# Recognition of a DUF4258 domain by a helical minibinder

A histidine on a loop, flanked by glycines, an aspartate and a lysine, marked one edge of the binding site on a DUF4258 domain-containing protein from Gammaproteobacteria. Beside it lay strands bearing nonpolar side chains, and beyond them a helix with another histidine and a pair of arginines.

Target sequence: MHISKHAQVRMQQRAISTRTLNILNQYGRKVHDGHKGIIVFLDKKAKDRIRMDLPKQEYLKIERKLDVYCVESDGQIITVGHRYKPVHH

Starting binder sequence: SEAFLRRFVSENRALFEAMAPRLKGKIPYERFVLRAARYLDEAYGIPLREAIEFVDDNFEPIFRRIDTSGDGEVSREELAAFIEKYSQ

The predicted pose of the binder on its target:
């Protein structure tokens, strides 16, 4: 897993840990937007697998930190962030 | 500020206009970043990594201003309205 300098800065600014990024790398769904770039995020199926794979106490520590994405180019993570949640009525 | 937004739109007009037809439905920020970066790569030869960095460095607060519905995604209609509002 290759993390760019820009992504390292974003991890600190956006409070995204290396543990969270490793989870994203291991369980994340990859979406190709018709070009060389890749978006990686945790869909519901991924979150369910994480919940089943971790001890309950460990899952509870991270469950609120799983709405994350990264953007990759040429095998390198260029940026990371929190997924924006929809406004509920 | 409104002056900042007018300058930002003016300086990035070609990117904004190119993005409007590429917004089929509503898209979240991370997808907006990659599509805008793809335009910069295709139109100006800016390596995709650098283009992603540029868009992510400059567009996150702008994206929130375009997203007038506040639903975390941007539509073609929201983008068109933003461009019109801050164009002279």

All structures and binding outcomes here were computed, and none came from an assay. The 88-residue binder met the target mainly through its second helix (including positions 29 to 41) and third helix (48 to 64), followed by a loop (67 to 72). Every mutation was in the binder, and each mutant was built on and compared with the reference, the best design up to that point.

## E30I, R35A, R38Y and G70V

Binder Glu30 lay against target Ile39 and Tyr69 and paired with Arg83. Arg35 paired with target Asp33, Arg38 rested on His35, and Gly70 grazed Tyr84. Carrying these mutations, the modelled complex appeared far less stable than the reference. Tyr38 hydrogen-bonded to target Asp33, but the salt bridges of positions 30 and 35 vanished, and binder Leu34 left Asp33 and Gly37. The losses probably outweighed the new bond.

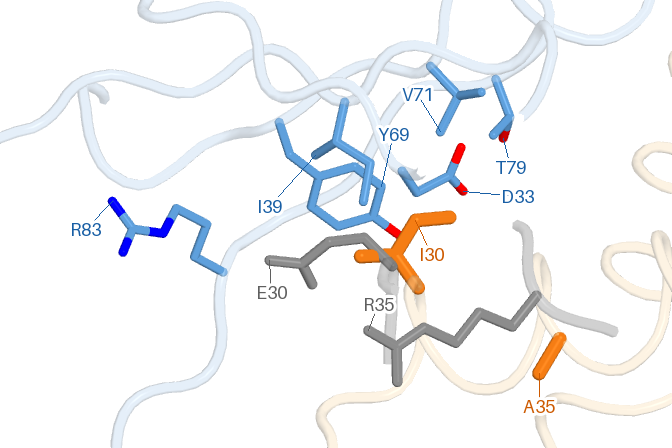
E30I and R35A near target Asp33, Ile39 and Tyr69, with old side chains gray, new ones orange and target residues blue. Each close-up shows one of several predicted models, with close polar atoms joined by dashes; the discussion ignores those that don't recur across predictions.

## E30Q and E60F

Binder Glu30 and Glu60 formed salt bridges with target Arg83 and Arg14, respectively. The mutant's predicted affinity sank far below the reference. No reliable complex emerged; removing negative charge opposite both arginines was a plausible cause.

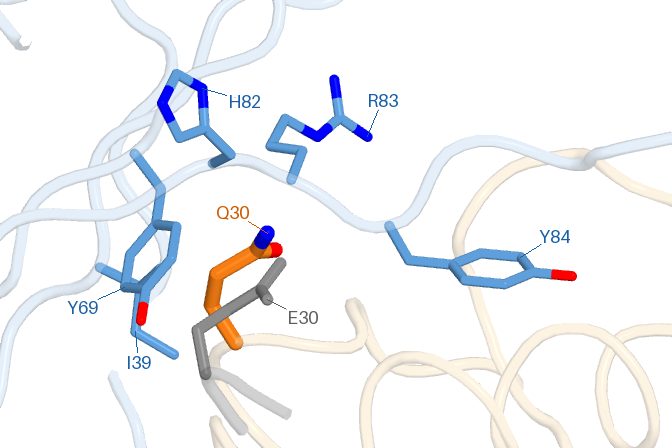
E30Q with target Ile39, Tyr69 and Arg83.

## E30L and L48V

Binder Glu30 touched target Ile39, Tyr69 and Arg83, while Leu48 lay on His35 and Lys36. The prediction was a setback. Leu30 kept the packing without the salt bridge, and the shorter Val48 no longer reached target His35. A new pairing of binder Asp41 with target Lys36 apparently did not compensate.

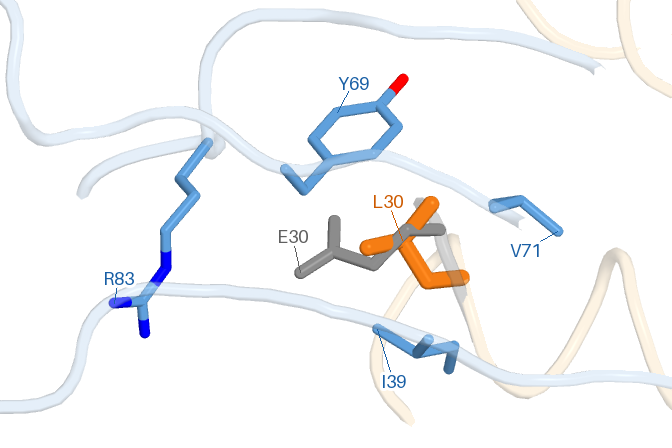
E30L with target Ile39, Tyr69, Val71 and Arg83.

## I52T and D67E

Binder Ile52 sat on target Val71 and Ile78, whereas Asp67 only brushed Tyr84. This mutant was predicted to associate much less readily than the reference, and its placement was uncertain. A smaller, polar threonine probably suited the nonpolar strand surface poorly, though it was not tested alone.

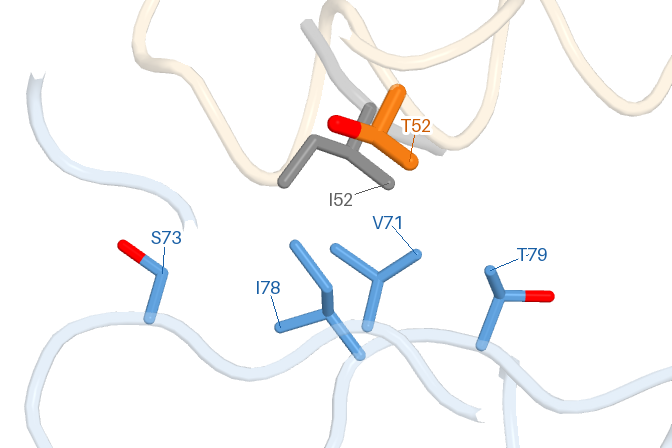
I52T with target Val71, Ser73, Ile78 and Thr79.

## I52K and E60D

Binder Ile52 covered target Val71 and Ile78, and Glu60 reached Arg14. The mutant was predicted to bind far less tightly than the reference, with no dependable binding mode. Lysine would bring charge to a hydrophobic patch, and aspartate might fall short of the arginine.

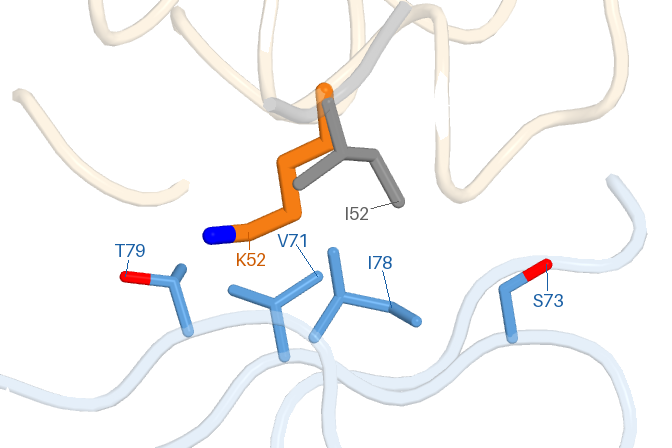
I52K laid onto the earlier design's pose, near target Val71 and Ile78.

## R49H, D56E, E60K and D67H

Binder Asp56 paired with target Arg10 and Arg14 and hydrogen-bonded to Thr79. Arg49 lay on target Ile78, Glu60 paired with Arg14, and Asp67 skimmed Tyr84. Computed binding was greatly weakened, and no arrangement could be trusted. Lysine facing arginine would be repulsive, and a longer acid at 56 might have upset the polar network.

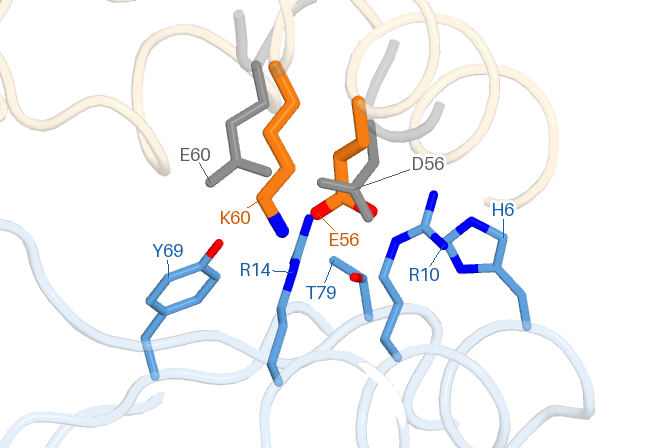
D56E and E60K laid onto the earlier design's pose, near target Arg10, Arg14 and Thr79.

## Y29F and D41E

Binder Tyr29 scarcely met target Tyr69, and Asp41 hydrogen-bonded to His35. With these mutations the modelled complex appeared more stable, and it became the reference. Phe29 remained marginal, while Glu41 kept the hydrogen bond and also leaned on the histidine. Its extra methylene may have improved the fit, although a contribution from Y29F could not be excluded.

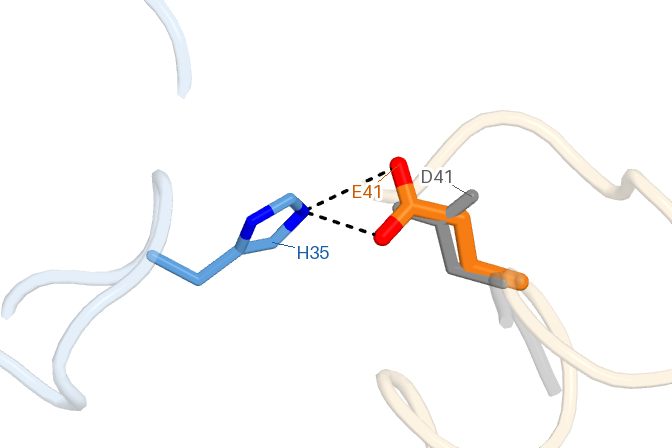
D41E with target His35.

## E30A and E41R

Binder Glu30 engaged target Ile39, Tyr69 and Arg83, and Glu41 held His35. Predicted affinity fell far below the reference, and the complex could not be modelled reliably. Alanine offered less surface, while arginine put positive charge near target His35 and Lys36; either could have mattered.

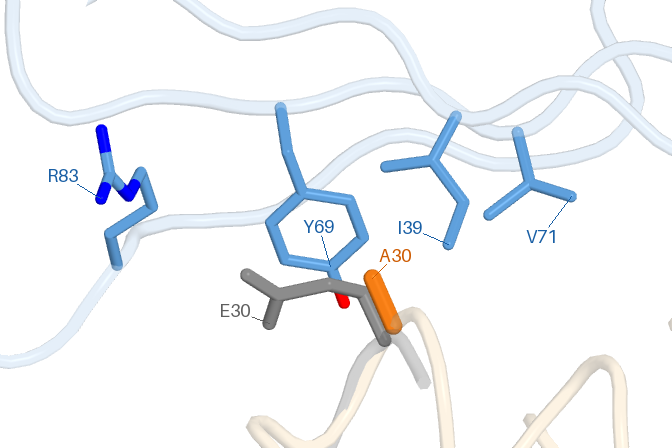
E30A with target Ile39, Tyr69 and Arg83.

## L34V and L48I

Binder Leu34 spanned target Asp33, Gly37, Ile39 and Val71, and Leu48 touched Lys36. The computed result was a step backward. Ile48 kept its contact, but Val34 reached only target Ile39 and Val71. Binder Glu41 also let go of target His35, while Arg35 gained a salt bridge to Asp33. Valine seemed too short to connect strands and loop.

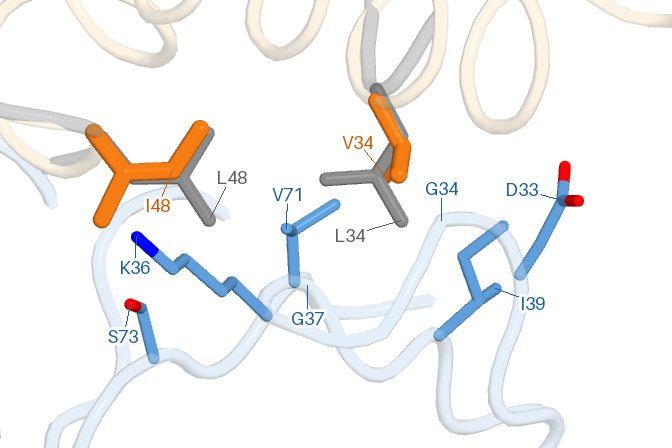
L34V and L48I with target Asp33, Lys36, Gly37, Ile39 and Val71.

## E41K and D71F

Binder Glu41 bonded to target His35, and binder Asp71 lightly touched Tyr84 and Pro86. The mutant was expected to associate less readily than the reference. Phe71 settled on target Pro86 and binder Arg64 on Tyr84, but Lys41 found no stable partner. Peripheral packing apparently could not replace the hold on the histidine.

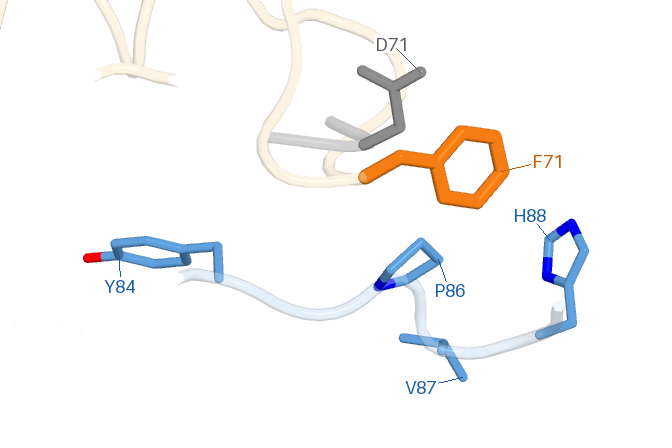
D71F with target Tyr84, Pro86, Val87 and His88.

## L48Y and G70D

Binder Leu48 rested on target Lys36, and the backbone of Gly70 hydrogen-bonded to Tyr84. This mutant was predicted to bind more tightly and became the reference. Tyr48 lay across target His35, Lys36 and Gly37 and hydrogen-bonded to Asp33, while Asp70 bonded to Tyr84. Binder Glu41 lost its packing on the histidine but kept its bond. A broad ring tipped with a hydroxyl probably suited this polar loop, though the credit was shared with G70D.

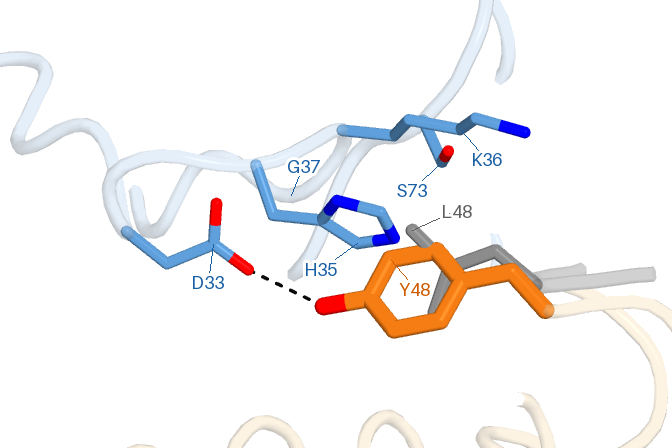
L48Y with target Asp33, His35, Lys36 and Gly37.

## E53D and G72R

Binder Glu53 leaned on target His6, and Gly72 lay at the fringe of Tyr84. Predicted binding dropped sharply, leaving no credible docked structure. The former contacts did not explain so large a loss, although replacing glycine can strain a loop.

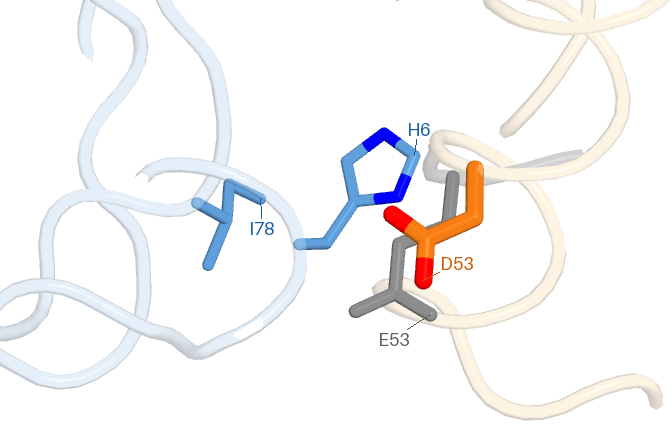
E53D with target His6 and Ile78.

## R49K and E53I

Binder Arg49 lay on target Ile78, and Glu53 on His6. The modelled complex appeared about as stable as the reference, which was retained. Lys49 added a hydrogen bond to target Gln76, and Ile53 touched both His6 and Ile78. Extra contacts brought no evident gain, but the acid at 53 seemed dispensable in this combination.

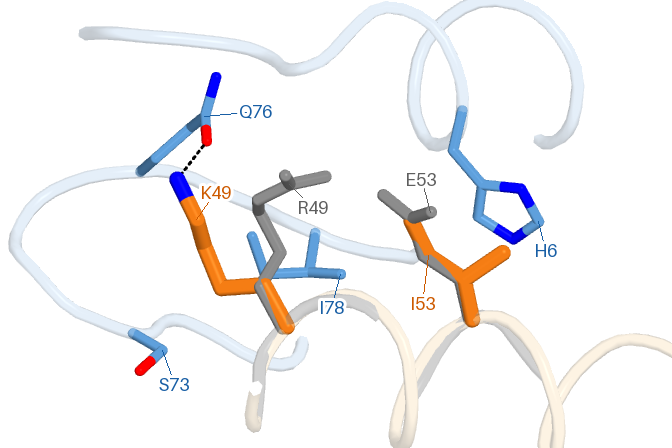
R49K and E53I with target His6, Gln76 and Ile78.

## E30D and L34V

Binder Glu30 met target Ile39, Tyr69 and Arg83, while Leu34 extended from the strands to the loop. Predicted affinity dropped below the reference. Asp30 preserved its predecessor's contacts and binder Glu41 gained packing on target Lys36, but Val34 again missed Asp33 and Gly37. The recurrence pointed to L34V without isolating it.

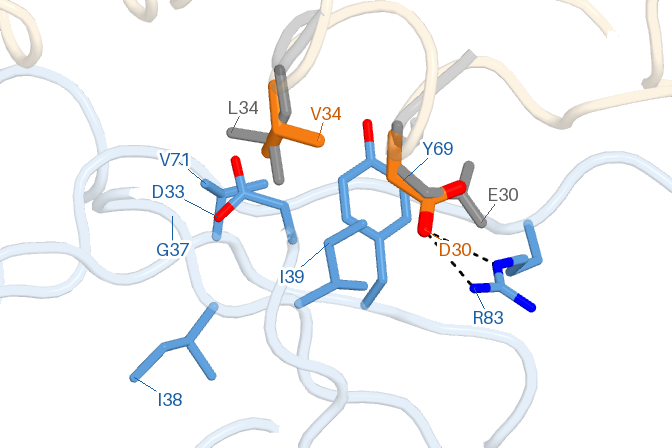
L34V and E30D with target Asp33, Gly37, Ile39, Tyr69 and Arg83.

## I52Y and G72V

Binder Ile52 rested on target Val71 and Ile78, and Gly72 grazed Tyr84. The prediction was a large setback. Tyr52 additionally reached target Thr79, Val72 met Tyr84, and binder Arg49 bonded to Gln76. However, binder Leu34 lost target Gly37 and Val71, and Asp56 lost Arg14. The bulky ring may have wedged the surfaces apart, or valine may have distorted the binder's loop.

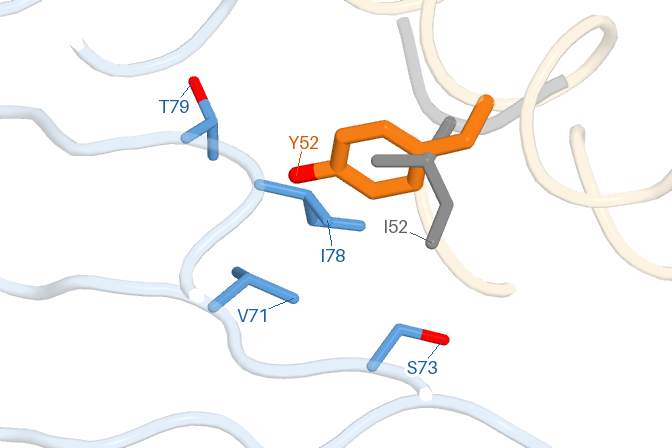
I52Y with target Val71, Ile78 and Thr79.

## E30P, R31Q, R49Q and K85R

Binder Glu30 lay on target Ile39 and Tyr69 and paired with Arg83. Arg31 brushed target Val31 and Ile39, Arg49 rested on Ile78, and Lys85, in the fourth helix, had no lasting partner. The mutant was predicted to associate more readily and became the reference.

Pro30 and Gln49 kept the packing, Gln31 and Arg85 contributed little or no contact, and binder Asp70 gained packing on target Tyr84. The salt bridges from position 30 to target Arg83 and from binder Asp56 to Arg14 disappeared, so neither was indispensable. The contacts left the gain largely unexplained. Proline may have steadied the early part of its helix, or shedding positive charge may have helped against a basic site.

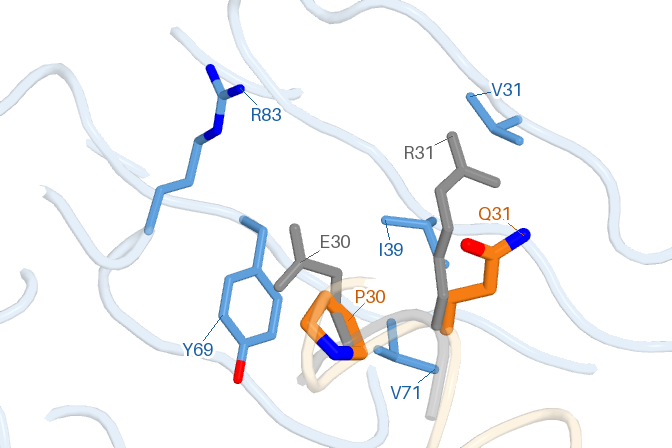
E30P and R31Q with target Val31, Ile39, Tyr69 and Arg83.

## R38Y, Y48L, E53D and E60Q

Binder Arg38 and Tyr48 both touched target His35, with Tyr48 also bonding to Asp33. Glu53 lay on target His6, and Glu60 paired with Arg14. The mutant was predicted to bind far less tightly than the reference. The binder shifted: Tyr38 bonded to the target backbone at Gly37, Asp53 paired with Arg10, and Gln60 bonded to the backbone at His82 and Tyr84. Meanwhile Leu48 lost steady contact, binder Leu34 left target Asp33 and Val71, and Glu41 released His35. The new bonds apparently could not replace the grip on the loop and Arg14.

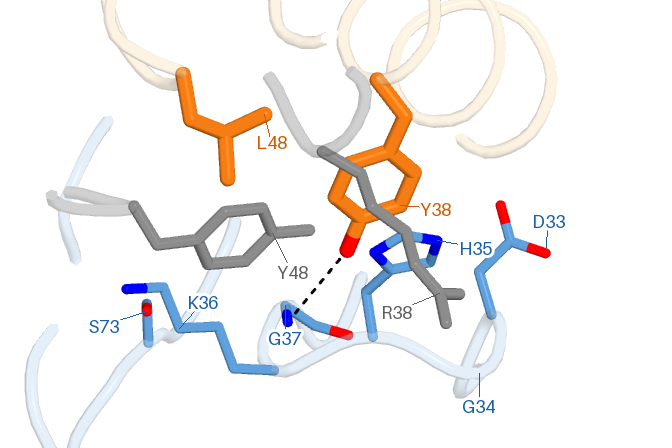
R38Y and Y48L with target Asp33, His35, Lys36 and Gly37.

## What the target wants from a binder

The best design carried Y29F, E30P, R31Q, D41E, L48Y, R49Q, G70D and K85R. It was predicted to bind far better than the start, through a confidently modelled interface.

Final binder sequence: SEAFLRRFVSENRALFEAMAPRLKGKIPFPQFVLRAARYLEEAYGIPYQEAIEFVDDNFEPIFRRIDTSDDGEVSREELAAFIERYSQ

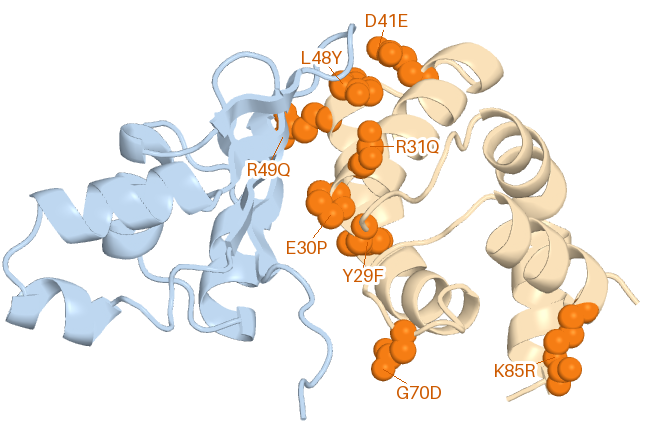
The whole final complex, with the target pale blue, the binder pale orange and side chains that differ from the start as orange spheres.

Although mutations were always tested in groups, the predictions favored a consistent pattern. The target's strands took medium-sized aliphatic side chains: binder Ile52 on Val71 and Ile78, and Leu34 stretching from Ile39 and Val71 to the loop. Binder Pro30 covered target Ile39 and Tyr69, and Gln49 lay on Ile78.

At the target's His35 loop, the favored binder residues combined packing with polar bonds. Tyr48 bonded to Asp33, Glu41 engaged His35 and Lys36, and Arg38 rested on the histidine. The target's basic helix was matched by acids, with binder Asp56 and Asp57 at Arg10 and Glu60 at Arg14. At the edge, binder Asp70 held target Tyr84.

The predictions disfavored mutants with positive charge at binder position 41, valine at 34, a polar or bulky residue at 52, or a replacement for Glu60 or Gly72. New contacts did not rescue designs that loosened the hold on the target's loop and strands.